Minibinder variants against RNA polymerase subunit sigma-24

The target was RNA polymerase subunit sigma-24 from Acidobacteriota, and the sequence used may represent one domain of it. Its binding site was formed mostly by helices, with some loop residues, and mixed nonpolar side chains with charged ones.

Target sequence: MGLDSIETKRREVPGPAVSFSDLSDHELIEATRDGDDAAYGEIVSRYKGQLVNYVYRMLGDYEEAVDLTQEAFVRVFLAIDRYHSEYAFSTYIYRIATNLAISEIRKRKRRKVFSLTGLFRAEEDKDEEYQPPDLRPDPEDEVVSGEMLDTIGKAINSLPDRYKAPIILREIEERSYEEIADILGLGLGTTKSRISRGRGILRQRLERYLESSGDEV

Starting minibinder, 63 residues: MSERARQIFRKLFGFLVRVLRSSGEGTLEEAAQAVANYFRQFGVNDEELLRDVSEETLEEARQ

Folding the sequences together gives this model.
């Protein structure tokens, strides 16, 4: 008679879904592995803007930055089981995006070399400067002029390739030396020396804008 | 000014201070003053903002 007094309490229908924005990256990745594609949508939402800006600083081309960023997310999704929590997820996705950007830079160099012999067939250039949309302040909050941002962006874009990613990761993305070393697959000493040398090159290229400030009349 | 715009400005300010300091010449305070003057040349006239961001940059660098 008393054996029925203990209902097998069923798991209830889970309560209303927790907002994905409240979950950690790790929790979202586990949900994605379990087939919840909406959890991966939150991962994309968290990182897309900053990754597009990062890749844009590497490439100088917004459409390619969007395309490579989308490719990075596709690669992460297809290999979601390979991510291990040994690294922060942001380090993992940045490594993939960096590798894609470097590969694209190398591809452009090969094409430019091959087209040197066909230079006379070159079509009209479409040189448009682009500002990363996610880094621009709203117009009503604008403190820094577009000219200033363009000057700094051009100085970074002009860096030799081996300094560009370390400088962007350190100075724009504010990553630790250890994180940068992990993202780039470099030793810590090499990472530090590339950042130091990149800053020296930037100083030379920004020098005229910075040196007039102390004695401005 | 929005918190996002302030964080962008703080980041940019700190970046320029670190670039100036790459030679190892001068004091950290001198670099921060030069960066503040640079922003004034481009019409950034909010002295409270410049002071606050400069102090934040100096405090972070001293840690």
């Amino acid at each position: 008679m008393g054996l029925d007094s203990i209902e097998t309490k069923r798991r209830e229908v889970p309560g209303p879904a927790v907002s994905f924005s409240d979950l950690s990256d790790h929790e979202l990745i586990e949900a994605t592995r379990d087939g919840d594609d909406a959890a991966y949508g939150e991962i994309v939402s968290r990182y897309k803007g900053q990754l597009v800006n990062y890749v844009y600083r590497m490439l100088g081309d917004y459409e390619e930055a969007v395309d490579l960023t989308q490719e990075a997310f596709v690669r992460v999704f297809l290999a979601i089981d390979r991510y291990h929590s040994e690294y922060a997820f942001s380090t993992y996705i940045y490594r993939i995006a960096t590798n894609l950007a470097i590969s694209e830079i190398r591809k452009r160099k090969r094409r430019k070399v091959f087209s040197l012999t066909g230079l006379f067939r070159a079509e009209e250039d479409k040189d448009e400067e682009y500002q990363p949309p996610d880094l621009r302040p709203d117009p009503e909050d604008e403190v820094v002029s577009g000219e200033m941002l363009d000057t700094i962006g051009k100085a970074i874009n002009s860096l030799p390739d081996r300094y560009k990613a370390p400088i962007i990761l350190r100075e724009i993305e504010e990553r630790s030396y250890e994180e940068i070393a992990d993202i780039l697959g470099l030793g810590l000493g090499t990472t530090k020396s590339r950042i130091s040398r990149g800053r020296g090159i930037l100083r030379q290229r920004l020098e005229r804008y910075l040196e007039s400030s102390g004695d401005e009349v | 000014m929005s918190e996002r715009a302030r964080q962008i400005f703080r980041k940019l300010f700190g970046f320029l201070v670190r670039v100036l300091r790459s030679s190892g010449e001068g004091t950290l305070e001198e670099a921060a003053q030069a960066v503040a003057n640079y922003f004034r040349q481009f019409g950034v006239n909010d002295e409270e903002l410049l002071r606050d961001v400069s102090e934040e940059t100096l405090e972070e660098a001293r840690q």

Every structure and outcome described here was computed rather than measured. Each candidate made one change to the binder that was then the running best and was compared with it, beginning with the starting design.

1. F15→S, in helix 1, was predicted to be damaging. The phenylalanine had rested against target I152, I156, E171 and L202, whereas the serine variant could not be placed reliably. A small polar side chain probably left this largely nonpolar patch unfilled.

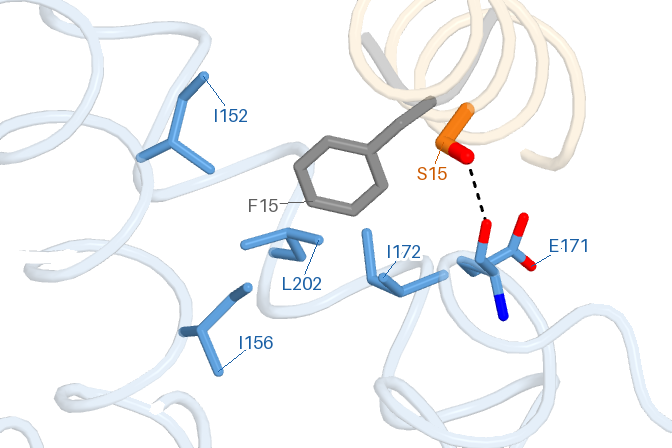
F15→S beside target I152, I156, E171 and L202, with the old side chain gray, the new one orange and target residues blue. In every panel, a dashed line is a polar contact in that particular model; only those that persist from model to model count as bonds in the text.

2. With V19→D, one turn further along helix 1, the modelled interaction got weaker. Valine had touched target L202 and R203, and no dependable binding arrangement emerged with aspartate. Burying a charge beside leucine likely cost more than the nearby arginine could repay.

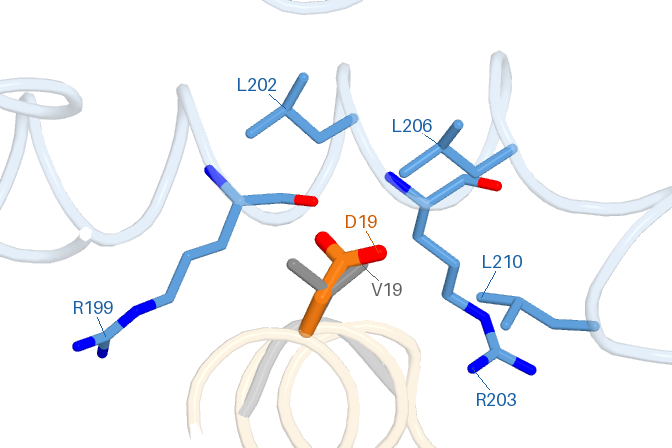
V19→D, with the variant overlaid on the earlier design's pose, near target R199, L202 and R203.

3. L12→Y, in helix 1, was expected to enhance affinity greatly. Leucine had contacted target V144 and I152, while tyrosine lay against L149, I152 and I172 and hydrogen-bonded to target R57. Binder F15 also gained contact with target I172, and binder L16 with target I152. The ring seemed to suit a nonpolar surface with a polar partner at its edge. This candidate became the running best.

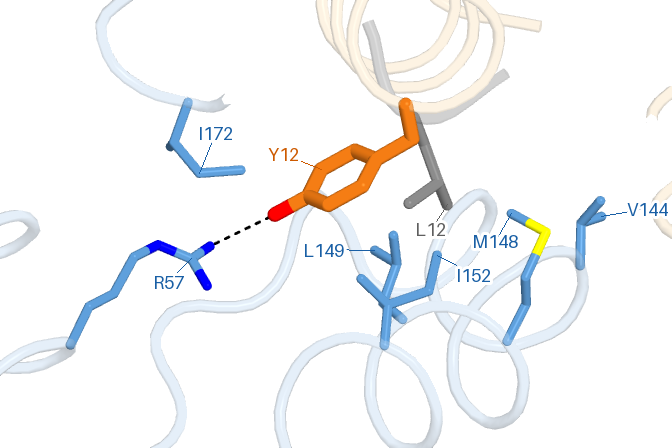
L12→Y among target R57, V144, L149, I152 and I172.

4. K11→L, in helix 1, was predicted to be tolerated, with no gain, and was not kept. Leucine preserved the lysine's packing against target I172 and E174 but lost its hydrogen bond to the I172 backbone. A new salt bridge from binder R4 to target D138, and contact between binder N37 and target S213, may have compensated.

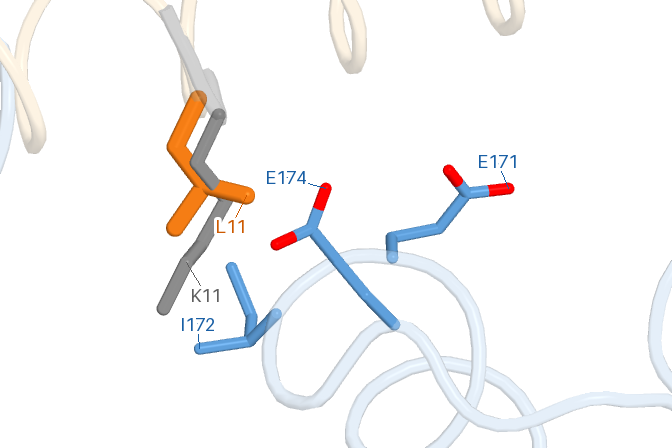
K11→L beside target E171, I172 and E174.

5. The modelled interaction got stronger with F9→Y, in helix 1. The ring still met target V144 and now reached M148, while the side chain hydrogen-bonded to the backbone of target S145. The added hydroxyl plausibly anchored the ring against this loop. The change joined Y12 in the running best.

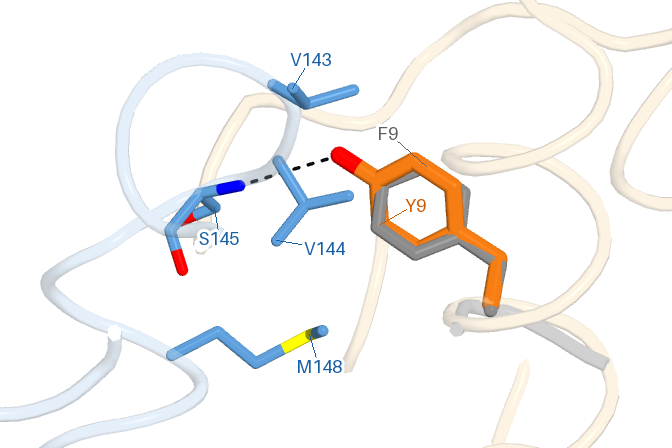
F9→Y near target V144, S145 and M148.

6. Y12→F was expected to reduce affinity. Phenylalanine retained the contacts with target L149, I152 and I172, and binder I8 gained one with L149, but the hydrogen bond to target R57 disappeared. This suggested that the tyrosine hydroxyl contributed beyond the packing of the ring.

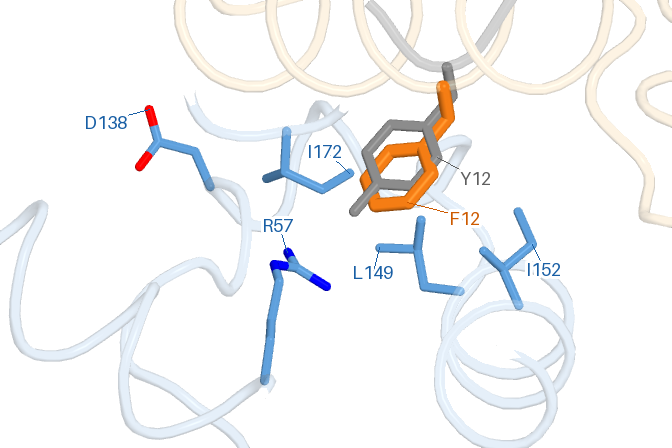
Y12→F among target R57, L149, I152 and I172.

7. Y12→P was predicted to be severely damaging. Of the tyrosine's partners, proline kept only target L149. The binder shifted, its I8 leaving target V144 and its F15 leaving target I172. Besides removing the ring and hydroxyl, proline may have distorted helix 1, since it cannot donate a backbone hydrogen bond.

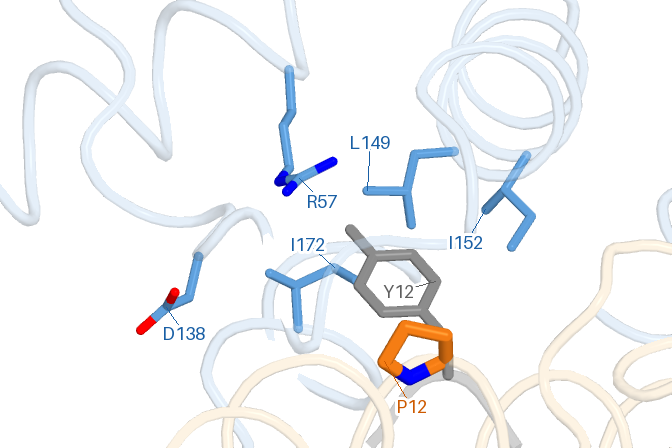
Y12→P with target R57, L149, I152 and I172.

8. The F15→N candidate was expected to be a far weaker binder. Phenylalanine had sat among target I152, I156, E171, I172 and L202, and with asparagine the binder's position was uncertain. As with serine, a short polar group seemed a poor substitute for the ring.

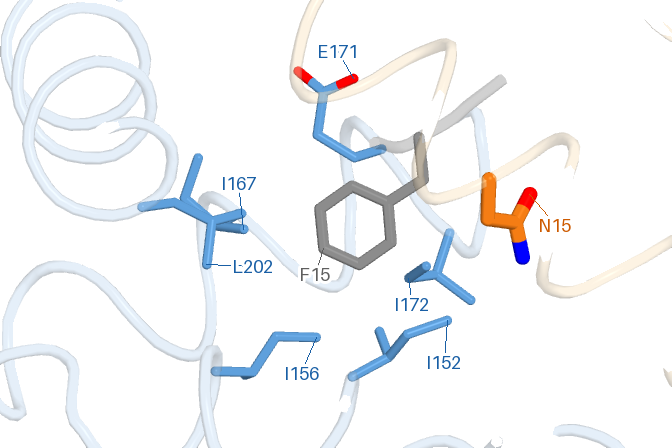
F15→N among target I152, I156, E171, I172 and L202.

9. L16→F, in helix 1, made the modelled interaction much weaker. Leucine had touched target I152, and phenylalanine reached L206 and L210 as well, but binder F15 lost contact with target I156 and I172. The larger side chain may have crowded the interface and disturbed its neighbour.

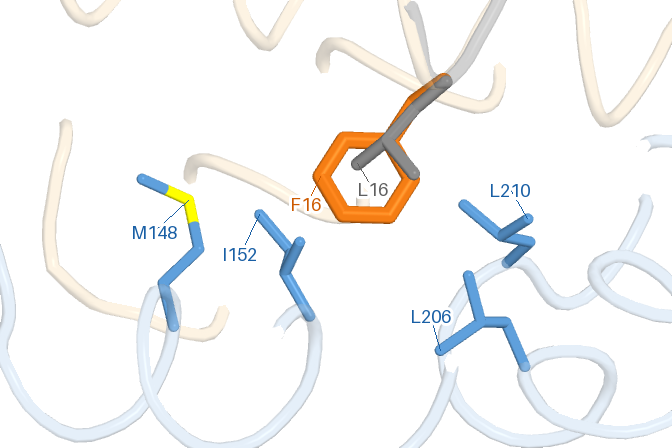
L16→F beside target I152, L206 and L210.

10. Y12→Q was expected to reduce affinity sharply. Glutamine stayed against target L149 and I152 but lost I172 and the hydrogen bond to target R57, and binder F15 also lost I172. New links from binder R4 to target D138 and from binder Y9 to the target V143 backbone did not make up the difference. A flexible amide apparently could not replace the rigid ring and its hydroxyl.

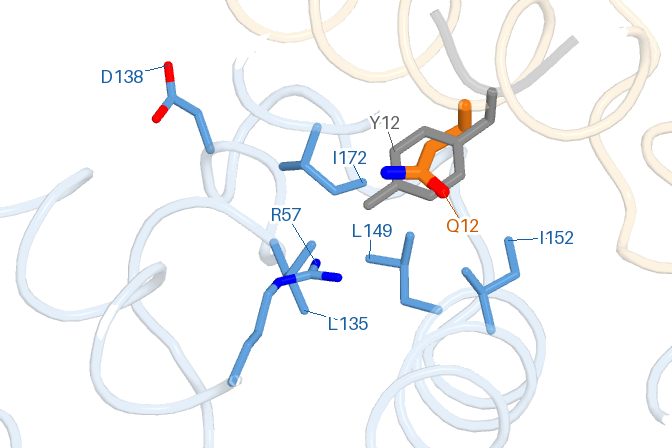
Y12→Q near target R57, D138, L149, I152 and I172.

11. R18→V, in helix 1, was predicted to be damaging. Valine still touched target R199 and removed the positive charge beside it, but gave up the arginine's salt bridge to target E171. That bridge probably mattered more than the relief of repulsion, even with new hydrogen bonds from binder R4 and Y38 to the target backbone at D138 and M148, respectively.

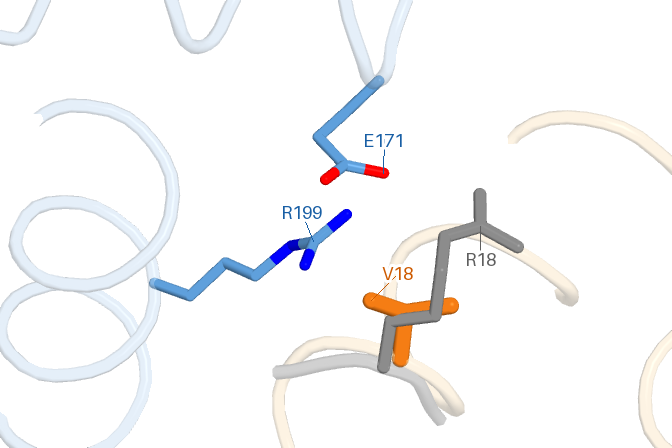
R18→V beside target E171 and R199.

12. A far weaker binder was expected from L16→W. Like phenylalanine, tryptophan added target L206 and L210 to the leucine's contact with I152, but this time binder F15 kept its partners. The contacts alone did not explain the result, although both aromatic variants pointed to limited room at position 16.

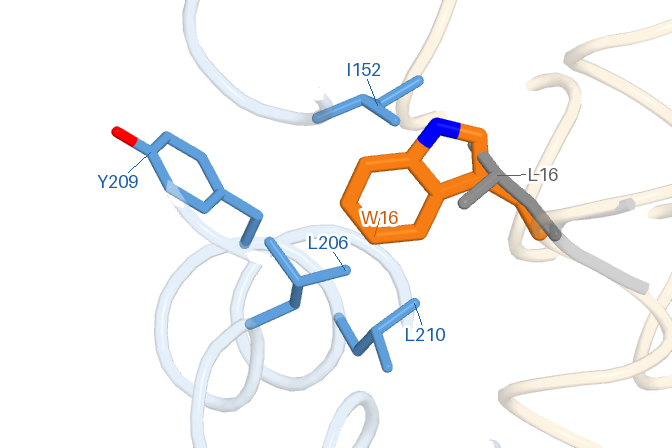
L16→W near target I152, L206 and L210.

13. F15→Y was predicted to be highly damaging. The ring remained against target I152, E171, I172 and L202 but no longer met I156. Unlike the tyrosines at binder positions 9 and 12, this one found no hydrogen-bond partner on the target, so its hydroxyl was probably costly to bury.

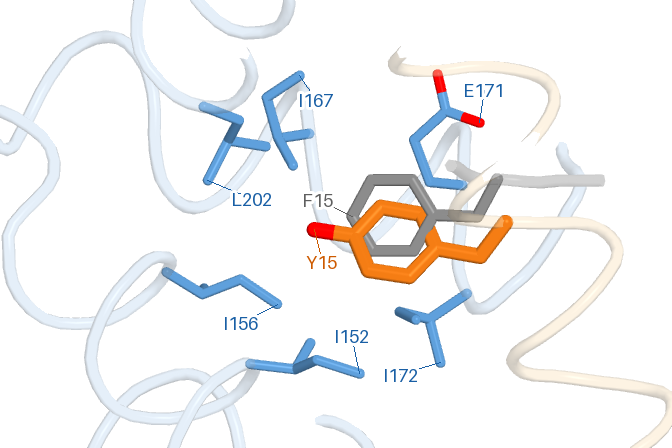
F15→Y among target I152, I156, E171, I172 and L202.

14. Q41→N, in helix 2, left the modelled interaction about the same and was not carried forward. Glutamine had only grazed target Y209 and S212, and the shorter asparagine made no consistent contact, so there was apparently little to lose.

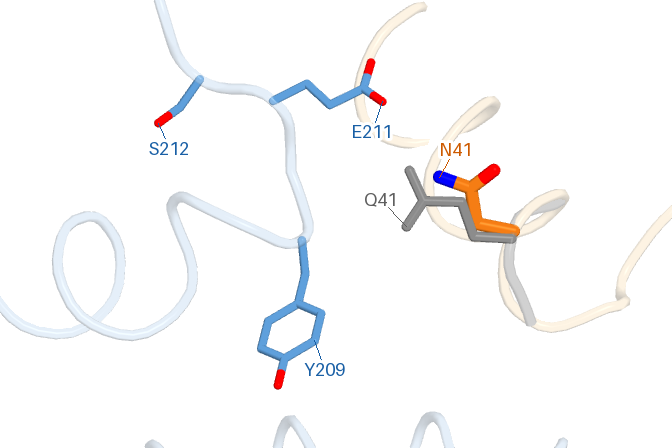
Q41→N near target Y209, E211 and S212.

15. A34→L, also in helix 2, was predicted to be tolerated without benefit, and the running best kept alanine. Alanine had brushed target L210, and leucine made similarly faint contact with L210 and E211. The position seemed too peripheral for added bulk to matter.

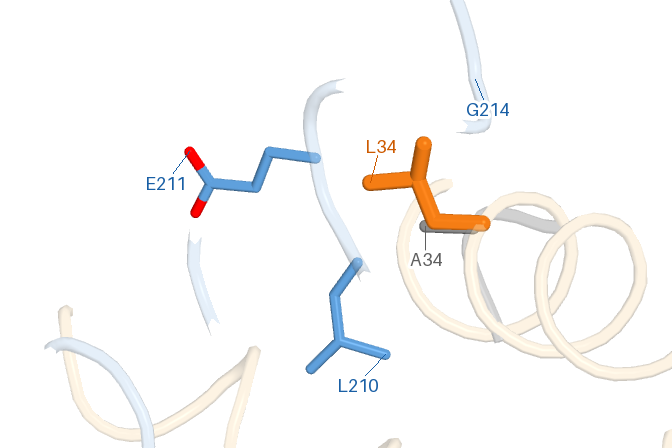
A34→L beside target L210 and E211.

16. Y38→F, in helix 2, was predicted to be advantageous. Phenylalanine kept the tyrosine's contacts with target M148, Y209 and L210 and added I152, while binder F42 gained target Y209. Losing the hydroxyl likely let the ring settle further into this nonpolar surface. This candidate became the running best.

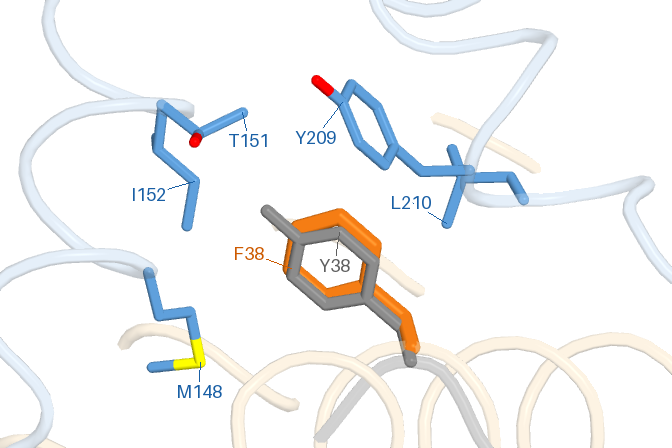
Y38→F among target M148, I152, Y209 and L210.

17. L20→A, in helix 1, was expected to leave affinity essentially unchanged and was not adopted. The leucine's packing against target L210 gave way to a hydrogen bond from the alanine backbone to target R203, and binder L16 picked up contact with target I152. These differences may have roughly cancelled.

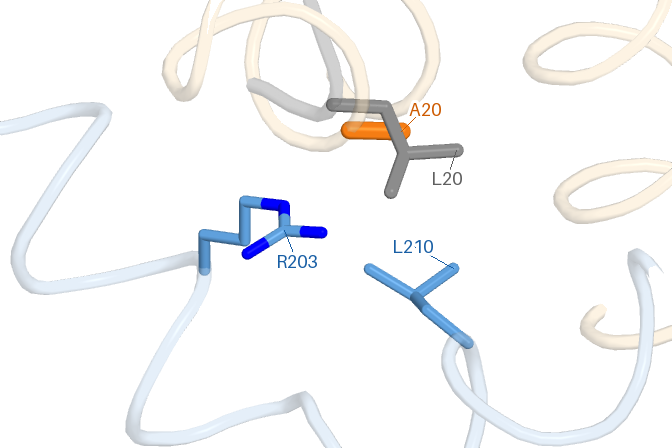
L20→A beside target R203 and L210.

The best design overall was candidate 16, which combined L12→Y, F9→Y and Y38→F. It was expected to be a far stronger binder than the starting design, and its interface was predicted with confidence.

Final sequence: MSERARQIYRKYFGFLVRVLRSSGEGTLEEAAQAVANFFRQFGVNDEELLRDVSEETLEEARQ

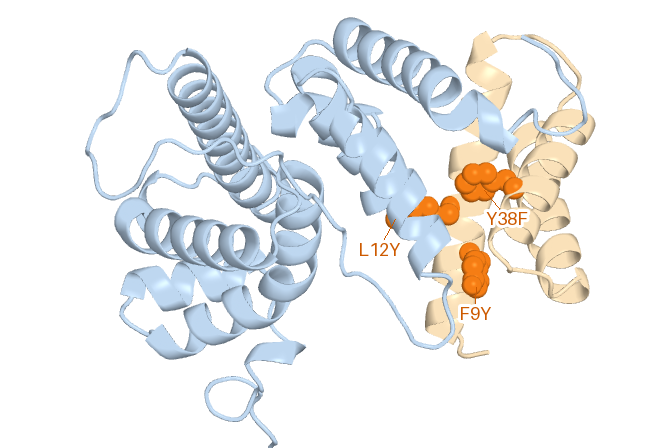
The whole final complex, with the target pale blue, the binder pale orange and the side chains that differ from the start as orange spheres.

The predictions favored an interface carried by binder helix 1 and supported by helix 2, with each aromatic side chain matched to its surroundings. Tyrosine was preferred where its hydroxyl had a partner: target R57 for binder position 12, and the target S145 backbone for position 9. Phenylalanine was preferred at binder positions 15 and 38, against the nonpolar surface around target I152. The models also favored keeping the moderately sized leucine at binder position 16, valine at 19, and arginine at 18 to pair with target E171. Binder positions 11, 20, 34 and 41 each accepted the one alternative tried.

The predictions argued against polar side chains at binder position 15, even tyrosine, and against aromatic bulk at 16, aspartate at 19, loss of the salt bridge at 18, and removal of the ring or hydroxyl at 12.